Side-chain changes in a minibinder against a Croceicoccus naphthovorans globin

Target globin: MTTVREPTTPYEALGGADTFRRIVDRFYDLMDSEPRFAELRAMHAADLAPMREALASFLGGWAGGPRDWFEANPGRCMFSVHGEFPIDATTAGQWADAMKQAISEADMPSADLAAQLSQRLTAMARAMGAN

Starting binder: SRPAKDFVLMVASSDLFPDFDDVLAYFLPRFSDEELEEVLAELRRQIPSASPTLRPKKEEAAREAERILRERQ

Folding the sequences together gives this model.
Amino acid sequence: MTTVREPTTPYEALGGADTFRRIVDRFYDLMDSEPRFAELRAMHAADLAPMREALASFLGGWAGGPRDWFEANPGRCMFSVHGEFPIDATTAGQWADAMKQAISEADMPSADLAAQLSQRLTAMARAMGAN
Amino acid sequence: SRPAKDFVLMVASSDLFPDFDDVLAYFLPRFSDEELEEVLAELRRQIPSASPTLRPKKEEAAREAERILRERQ
């Protein structure tokens, strides 16, 4: 083992910008291609490219990475932008399922941290979708 | 709701992600009085045995739930 210390933020421990880009790209590929996510897909514009960049920046900053998204969107947090998140149990479940699969397929450096990320994001989505 | 109560309690039992204040600010005002009482009771049950790292988080959540309940009276 080198003497380099382990990263201290979840963002760094999860693999930084590359990891969040892989997760988000896979998440939207799933949403765009699989009929089981049709209700969630219908809530999104035809071109997903802006959402891919926005979600990757948002999740990275939420996990302790660069705060570019939050600096460009002052006063907002994960929950105050819920208009971009599913608003009922069906679409929240689809979001959670797509995100869980995307994380499981992202080949992340730590399986334990990947499981914790997946558990946290899916629980968050379902909590927000349960009105 | 049950998922939202469980999520708040899950977050109060972890320091992995740095969004705890946002979670409290979003979810607690949206809970009914009954939901706030249930979350508060569970936090009070957990606090005596909570680790030194997690106890302040649980205490903060309990104080915020108490404050909201008091202000609704």
């Amino acid at each position: 083992m080198t003497t380099v210390r382990e990263p201290t933020t979840p963002y760094e421990a999860l693999g930084g910008a590359d990891t969040f880009r892989r997760i988000v790209d896979r998440f939207y590929d799933l949403m765009d291609s699989e009929p089981r996510f049709a209700e969630l897909r219908a809530m999104h514009a035809a071109d997903l490219a802006p959402m891919r960049e926005a979600l990757a920046s948002f999740l990275g900053g939420w996990a302790g990475g660069p705060r570019d998204w939050f600096e460009a969107n002052p006063g907002r947090c994960m929950f105050s932008v819920h208009g971009e998140f599913p608003i009922d149990a069906t679409t929240a479940g689809q979001w959670a399922d797509a995100m869980k699969q995307a994380i499981s397929e992202a080949d992340m450096p730590s399986a334990d941290l990947a499981a914790q990320l997946s558990q946290r994001l899916t629980a968050m989505a379902r909590a927000m979708g349960a009105n | 709701s049950r998922p939202a109560k469980d999520f708040v309690l899950m977050v109060a039992s972890s320091d992995l992600f740095p969004d705890f204040d946002d979670v409290l600010a979003y979810f607690l005002p949206r809970f009914s009085d009954e939901e706030l009482e249930e979350v508060l009771a569970e936090l009070r049950r957990q606090i005596p045995s909570a680790s030194p790292t997690l106890r302040p988080k649980k205490e903060e959540a309990a104080r915020e739930a108490e404050r909201i309940l008091r202000e609704r009276q």

Every structure and every effect on binding described here comes from a calculation, not from an experiment.

1. What do p.Pro3Glu and p.Asp22Asn do to the starting binder, the first incumbent? Its Pro3, in helix 1, touches target Ala130, and its Asp22, in helix 2, touches target Cys77 and Phe79. Prediction: The calculation disfavors the pair. Both new residues keep the same partners, so the contacts do not explain the setback.

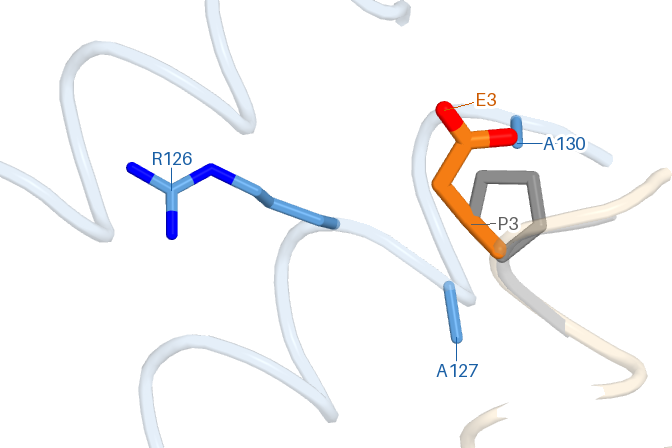
The p.Pro3Glu change, with the old side chain gray, the new one orange, and target Arg126, Ala127 and Ala130 blue. Only one of the repeated predictions is pictured each time, with dashes for its possible hydrogen bonds; the text goes by what most predictions agree on, which may be fewer bonds.

2. How does the binder's loop respond to p.Phe17Ala and p.Asp19Thr? Phe17 sits against target Pro10, Trp62, Leu117 and Arg120, while Asp19 hydrogen-bonds to that tryptophan and forms a salt bridge with that arginine. Prediction: The changes are predicted to be very damaging. No reliable complex emerges, plausibly because a large nonpolar ring and a charge pair disappear together.

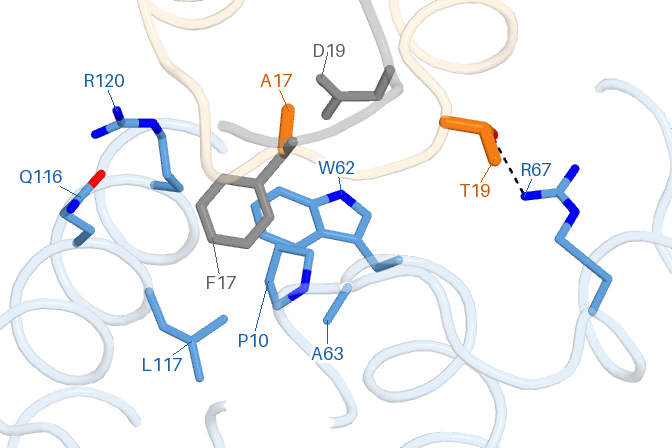
Changes p.Phe17Ala and p.Asp19Thr, with target Pro10, Trp62, Leu117 and Arg120.

3. What about p.Pro18Arg, where the loop's proline only grazes target Trp62, Ala63 and Gly64? Prediction: This design is favored and becomes the incumbent. Arg18 lies against target Trp62 and Gly64 and makes a backbone-to-backbone hydrogen bond with Trp62. Arginine has the backbone NH that proline lacks, which may allow this bond and outweigh both the nearby positive charge of target Arg67 and binder Tyr26's lost contact with target Met128.

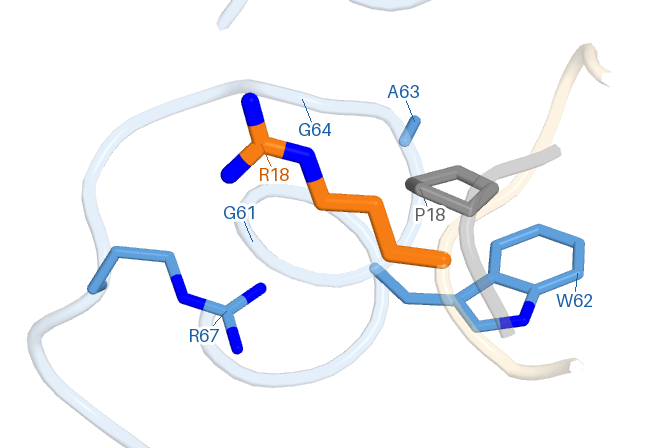
The p.Pro18Arg change beside target Trp62, Gly64 and Arg67.

4. Do p.Asp21Glu in helix 2 and p.Lys57Arg in helix 4 matter? Neither original residue touches the target consistently. Prediction: The calculation favors the pair, and both changes carry forward. The new residues also lack steady target contacts. Elsewhere, binder Phe17 gains target Gln116 and binder Phe7 loses target Arg120, but the cause of the improvement is unclear.

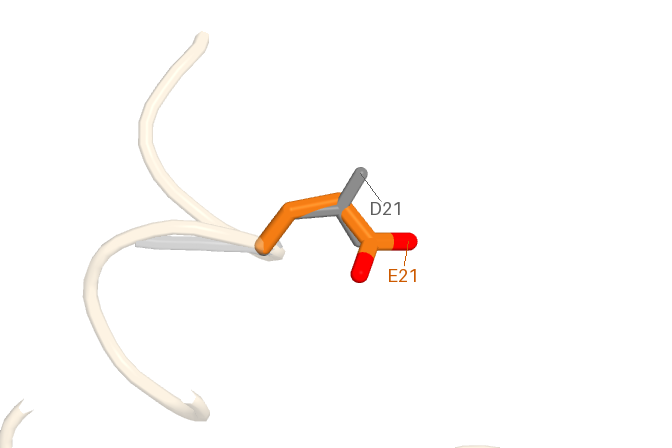
The p.Asp21Glu change, with no target residue near enough to draw.

5. What follows from p.Asp22Glu and p.Tyr26Leu in helix 2? In the incumbent, Asp22 meets target Cys77 and Tyr26 meets target Phe79. Prediction: The design is strongly disfavored. Glu22 keeps its partner and hydrogen-bonds to the backbone of target Met78, while Leu26 trades target Phe79 for Met128. Losing an aromatic pairing may be costly, though neither change is tested alone.

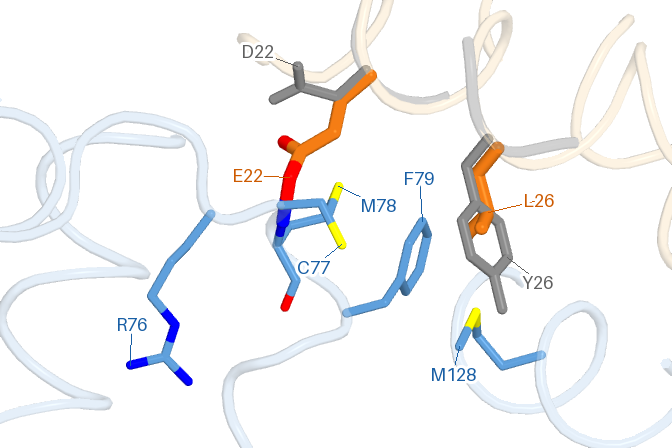
Changes p.Asp22Glu and p.Tyr26Leu, with target Cys77, Met78, Phe79 and Met128.

6. How do p.Val11Ala and p.Asp19Ser fare? Val11, in helix 1, rests on target Arg120, and Asp19 engages target Arg120 and Trp62. Prediction: Together they are expected to be highly damaging. Ala11 only brushes target Arg120, and Ser19 scarcely reaches target Trp62. Binder Phe17 and Arg18 also lose contacts, suggesting that the missing salt bridge and hydrogen bond help seat the whole loop.

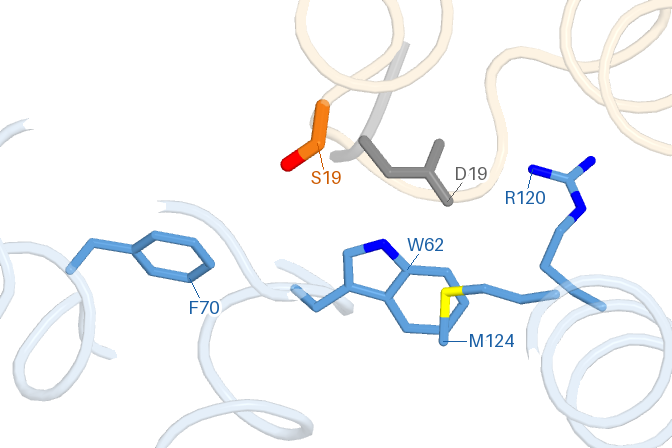
The p.Asp19Ser change near target Trp62 and Arg120.

7. What happens with p.Phe17Tyr and p.Tyr26Lys? Binder Phe17 lies among target Pro10, Trp62, Ala63, Gln116, Leu117 and Arg120, and binder Tyr26 against target Phe79. Prediction: The calculation heavily disfavors this design and cannot place it with confidence. Added polarity at two largely nonpolar contacts is a possible cause.

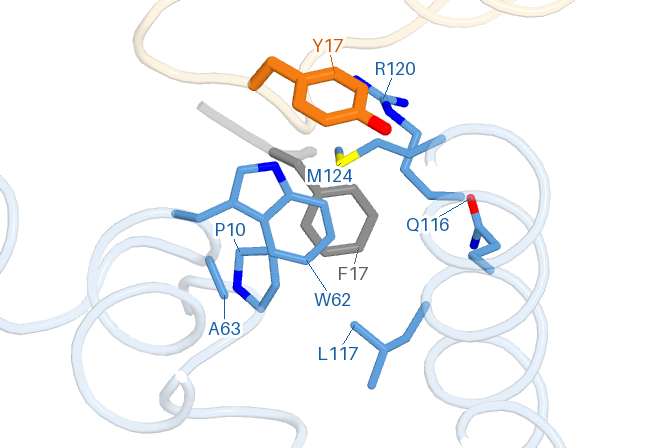
The p.Phe17Tyr variant laid onto the incumbent's pose, with target Pro10, Trp62, Leu117 and Arg120.

8. What if p.Phe17Tyr comes with p.Leu16Ile instead? Binder Leu16 touches target Pro10 and Gln116, partners it shares with its loop neighbor Phe17. Prediction: This pairing is disfavored. Tyr17 hydrogen-bonds to the backbone of target Leu117, but both new residues lose target Gln116. The added bond may not repay a poorer fit.

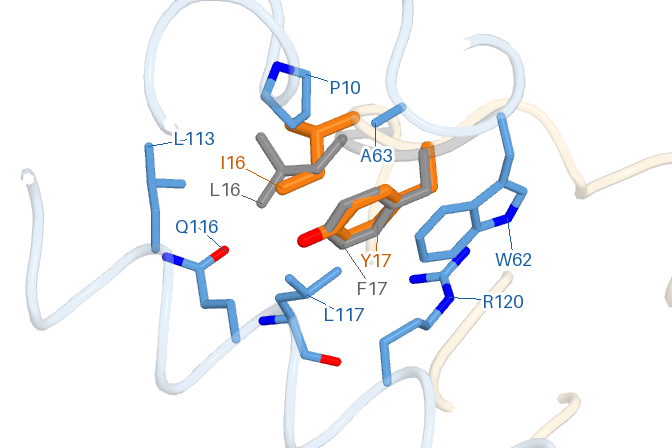
Changes p.Phe17Tyr and p.Leu16Ile, with target Pro10, Gln116 and Leu117.

9. How does p.Val23Ile affect helix 2, where the valine contacts target Phe79? Prediction: The extra carbon is predicted to be very damaging. Ile23 keeps that contact, but binder Phe17 loses target Gln116 and binder Arg18 no longer nestles against target Trp62. Added bulk in a snug spot may nudge the loop out of place.

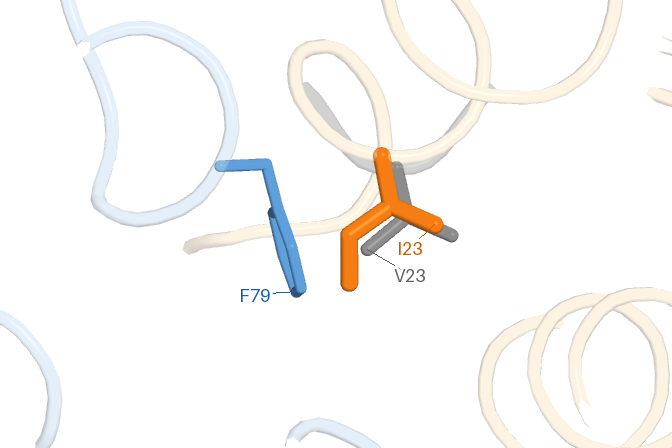
The p.Val23Ile change beside target Phe79.

10. What is the effect of p.Phe7Lys? This helix 1 ring contacts target Phe79, Ala123, Met124 and Ala127. Prediction: Lysine is strongly disfavored, and no dependable binding arrangement is found. A flexible, charged side chain is probably a poor substitute for a ring on this hydrophobic patch.

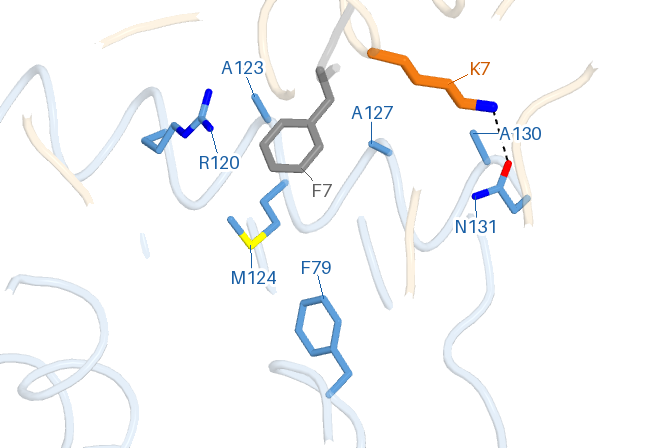
The p.Phe7Lys change, with target Phe79, Ala123, Met124 and Ala127.

11. What does p.Ala4Phe bring to helix 1, where the alanine hardly reaches target Ala127? Prediction: The calculation disfavors it. Phe4 spreads over target Ala127, Ala130 and Asn131, while binder Ser1 loses target Ala130. The broader contact brings no predicted benefit, for reasons the contacts leave open.

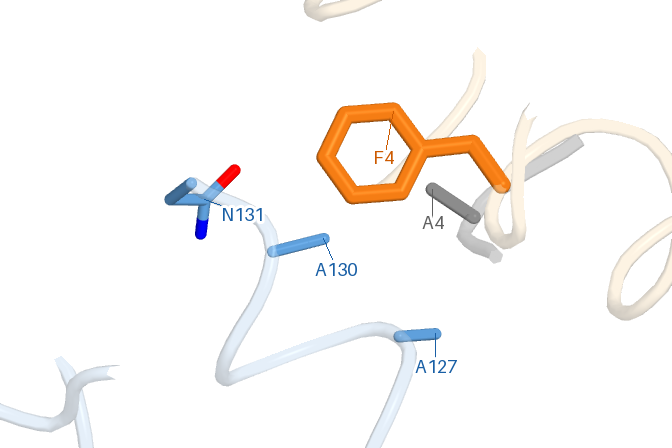
The p.Ala4Phe change beside target Ala127, Ala130 and Asn131.

12. How does p.Phe17Val perform alone? The incumbent's ring spans target Pro10, Trp62, Ala63, Gln116, Leu117 and Arg120. Prediction: Severe damage to binding is predicted. Of those partners, Val17 keeps only Trp62 and Arg120. Valine seems too small for the site, and a new hydrogen bond from binder Ser14 to target Arg120 does not compensate.

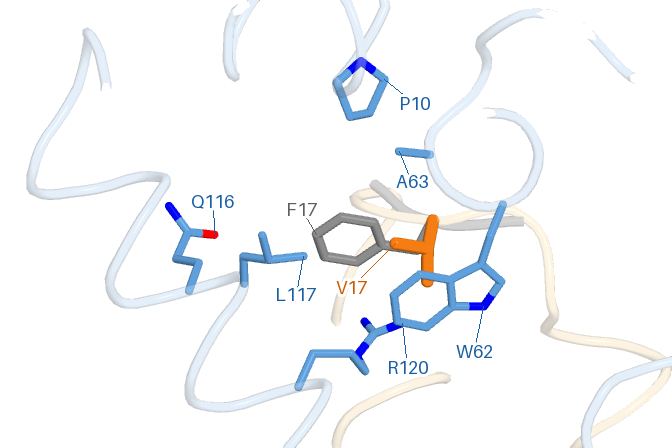
The p.Phe17Val change among target Pro10, Trp62, Leu117 and Arg120.

13. Do p.Phe20Leu in helix 2 and p.Glu60Arg in helix 4 make a difference? Neither old side chain has a lasting target contact. Prediction: The pair is predicted to be advantageous and joins the incumbent. Both positions stay off the interface, yet binder Ser14 gains hydrogen bonds to target Arg120 and binder Leu16 reaches target Leu113. Binder Ser1 and Arg18 give up packing against target Ala130 and Trp62, respectively. The benefit may come indirectly, from a resettled loop, and cannot be assigned to either change.

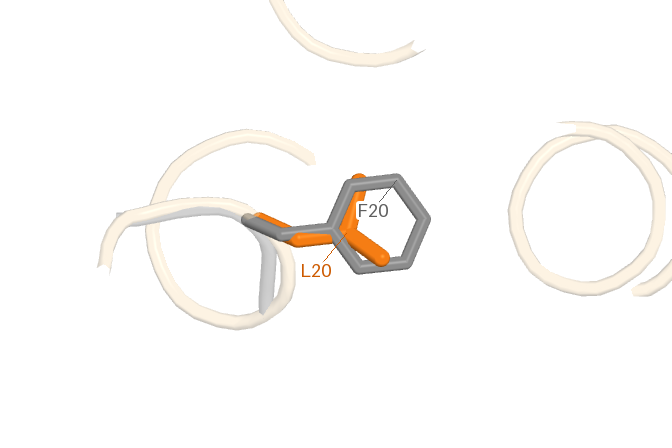
The p.Phe20Leu change, with no target residue within drawing range.

14. What comes of p.Phe7Trp, at the ring facing target Phe79, Ala123, Met124 and Ala127? Prediction: Tryptophan is disfavored by a wide margin. It keeps those partners and adds target Arg120, while binder Tyr26 reaches target Ser80. The contacts alone do not account for the result, though the larger ring may strain the fit.

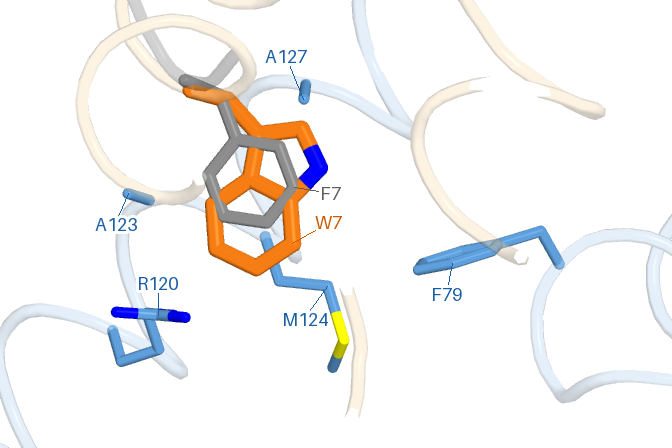
The p.Phe7Trp change, with target Phe79, Arg120, Ala123, Met124 and Ala127.

15. Where does p.Asp19His lead, given the aspartate's hydrogen bond to target Trp62 and salt bridge with target Arg120? Prediction: It is computed to be highly damaging. His19 touches target Trp62 and Phe70 but makes neither polar link. Binder Val11 and the Ser14 backbone also lose target Arg120, suggesting that the carboxylate holds this arginine in position for other partners.

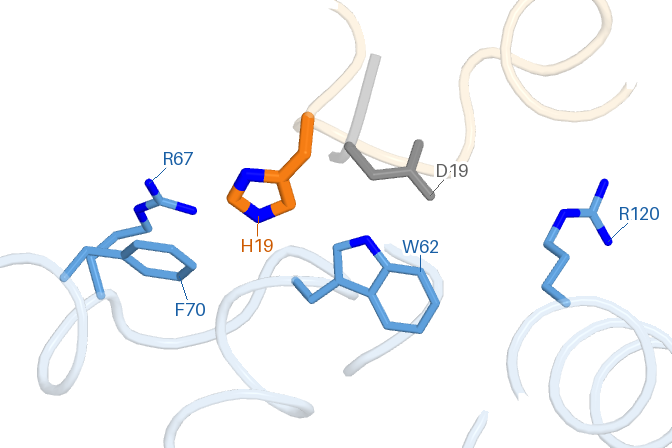
The p.Asp19His change near target Trp62, Phe70 and Arg120.

16. How do p.Phe7Leu and p.Phe27Glu compare with the incumbent? Binder Phe27, in helix 2, shares target Phe79 and Ala127 with binder Phe7. Prediction: The calculation strongly disfavors them. The binder shifts position, Leu7 has no consistent partner, and Glu27 hydrogen-bonds to the backbone of target Gly75. Removing both rings probably releases the hydrophobic patch.

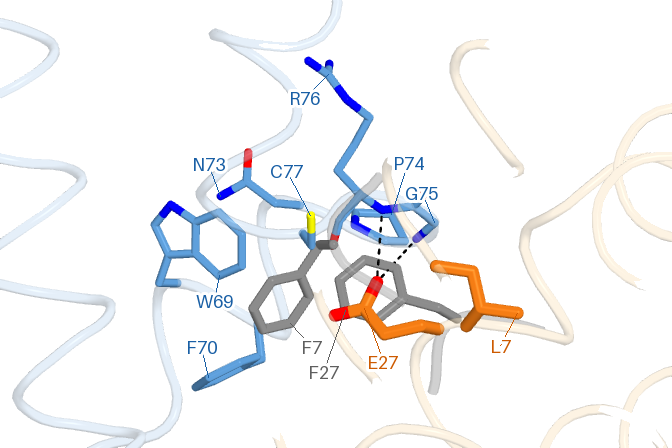
Changes p.Phe7Leu and p.Phe27Glu, with the old binder laid onto the new pose near target Pro74, Gly75 and Arg76.

Design 13 is the best overall and is strongly favored over the start by the calculation. It carries p.Pro18Arg, p.Phe20Leu, p.Asp21Glu, p.Lys57Arg and p.Glu60Arg, and its interface is modelled with confidence.

Final binder: SRPAKDFVLMVASSDLFRDLEDVLAYFLPRFSDEELEEVLAELRRQIPSASPTLRPRKERAAREAERILRERQ

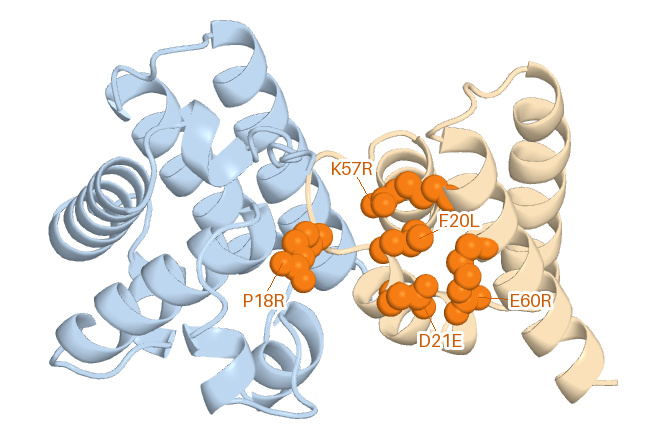
The final complex, with the target pale blue, the binder pale orange and side chains that differ from the start as orange spheres.

What does this target want from a binder? The predictions favor closely fitted contacts in two areas. Around target Phe79 and Ala127, they favor a hydrophobic cluster of binder Phe7, Val23, Tyr26 and Phe27. Single changes support phenylalanine at 7 and valine at 23, whereas the evidence for rings at 26 and 27 comes only from paired changes.

Around target Trp62 and Arg120, they favor a binder loop with phenylalanine at 17, arginine rather than proline at 18, and negatively charged aspartate at 19, supported by Val11, Ser14 and Leu16. Changes outside the interface can help as well.

The predictions argue against shrinking binder Phe17, removing the charge of Asp19, putting charge into the hydrophobic cluster, or enlarging Ala4, Phe7 or Val23, even when the larger side chain touches more of the target.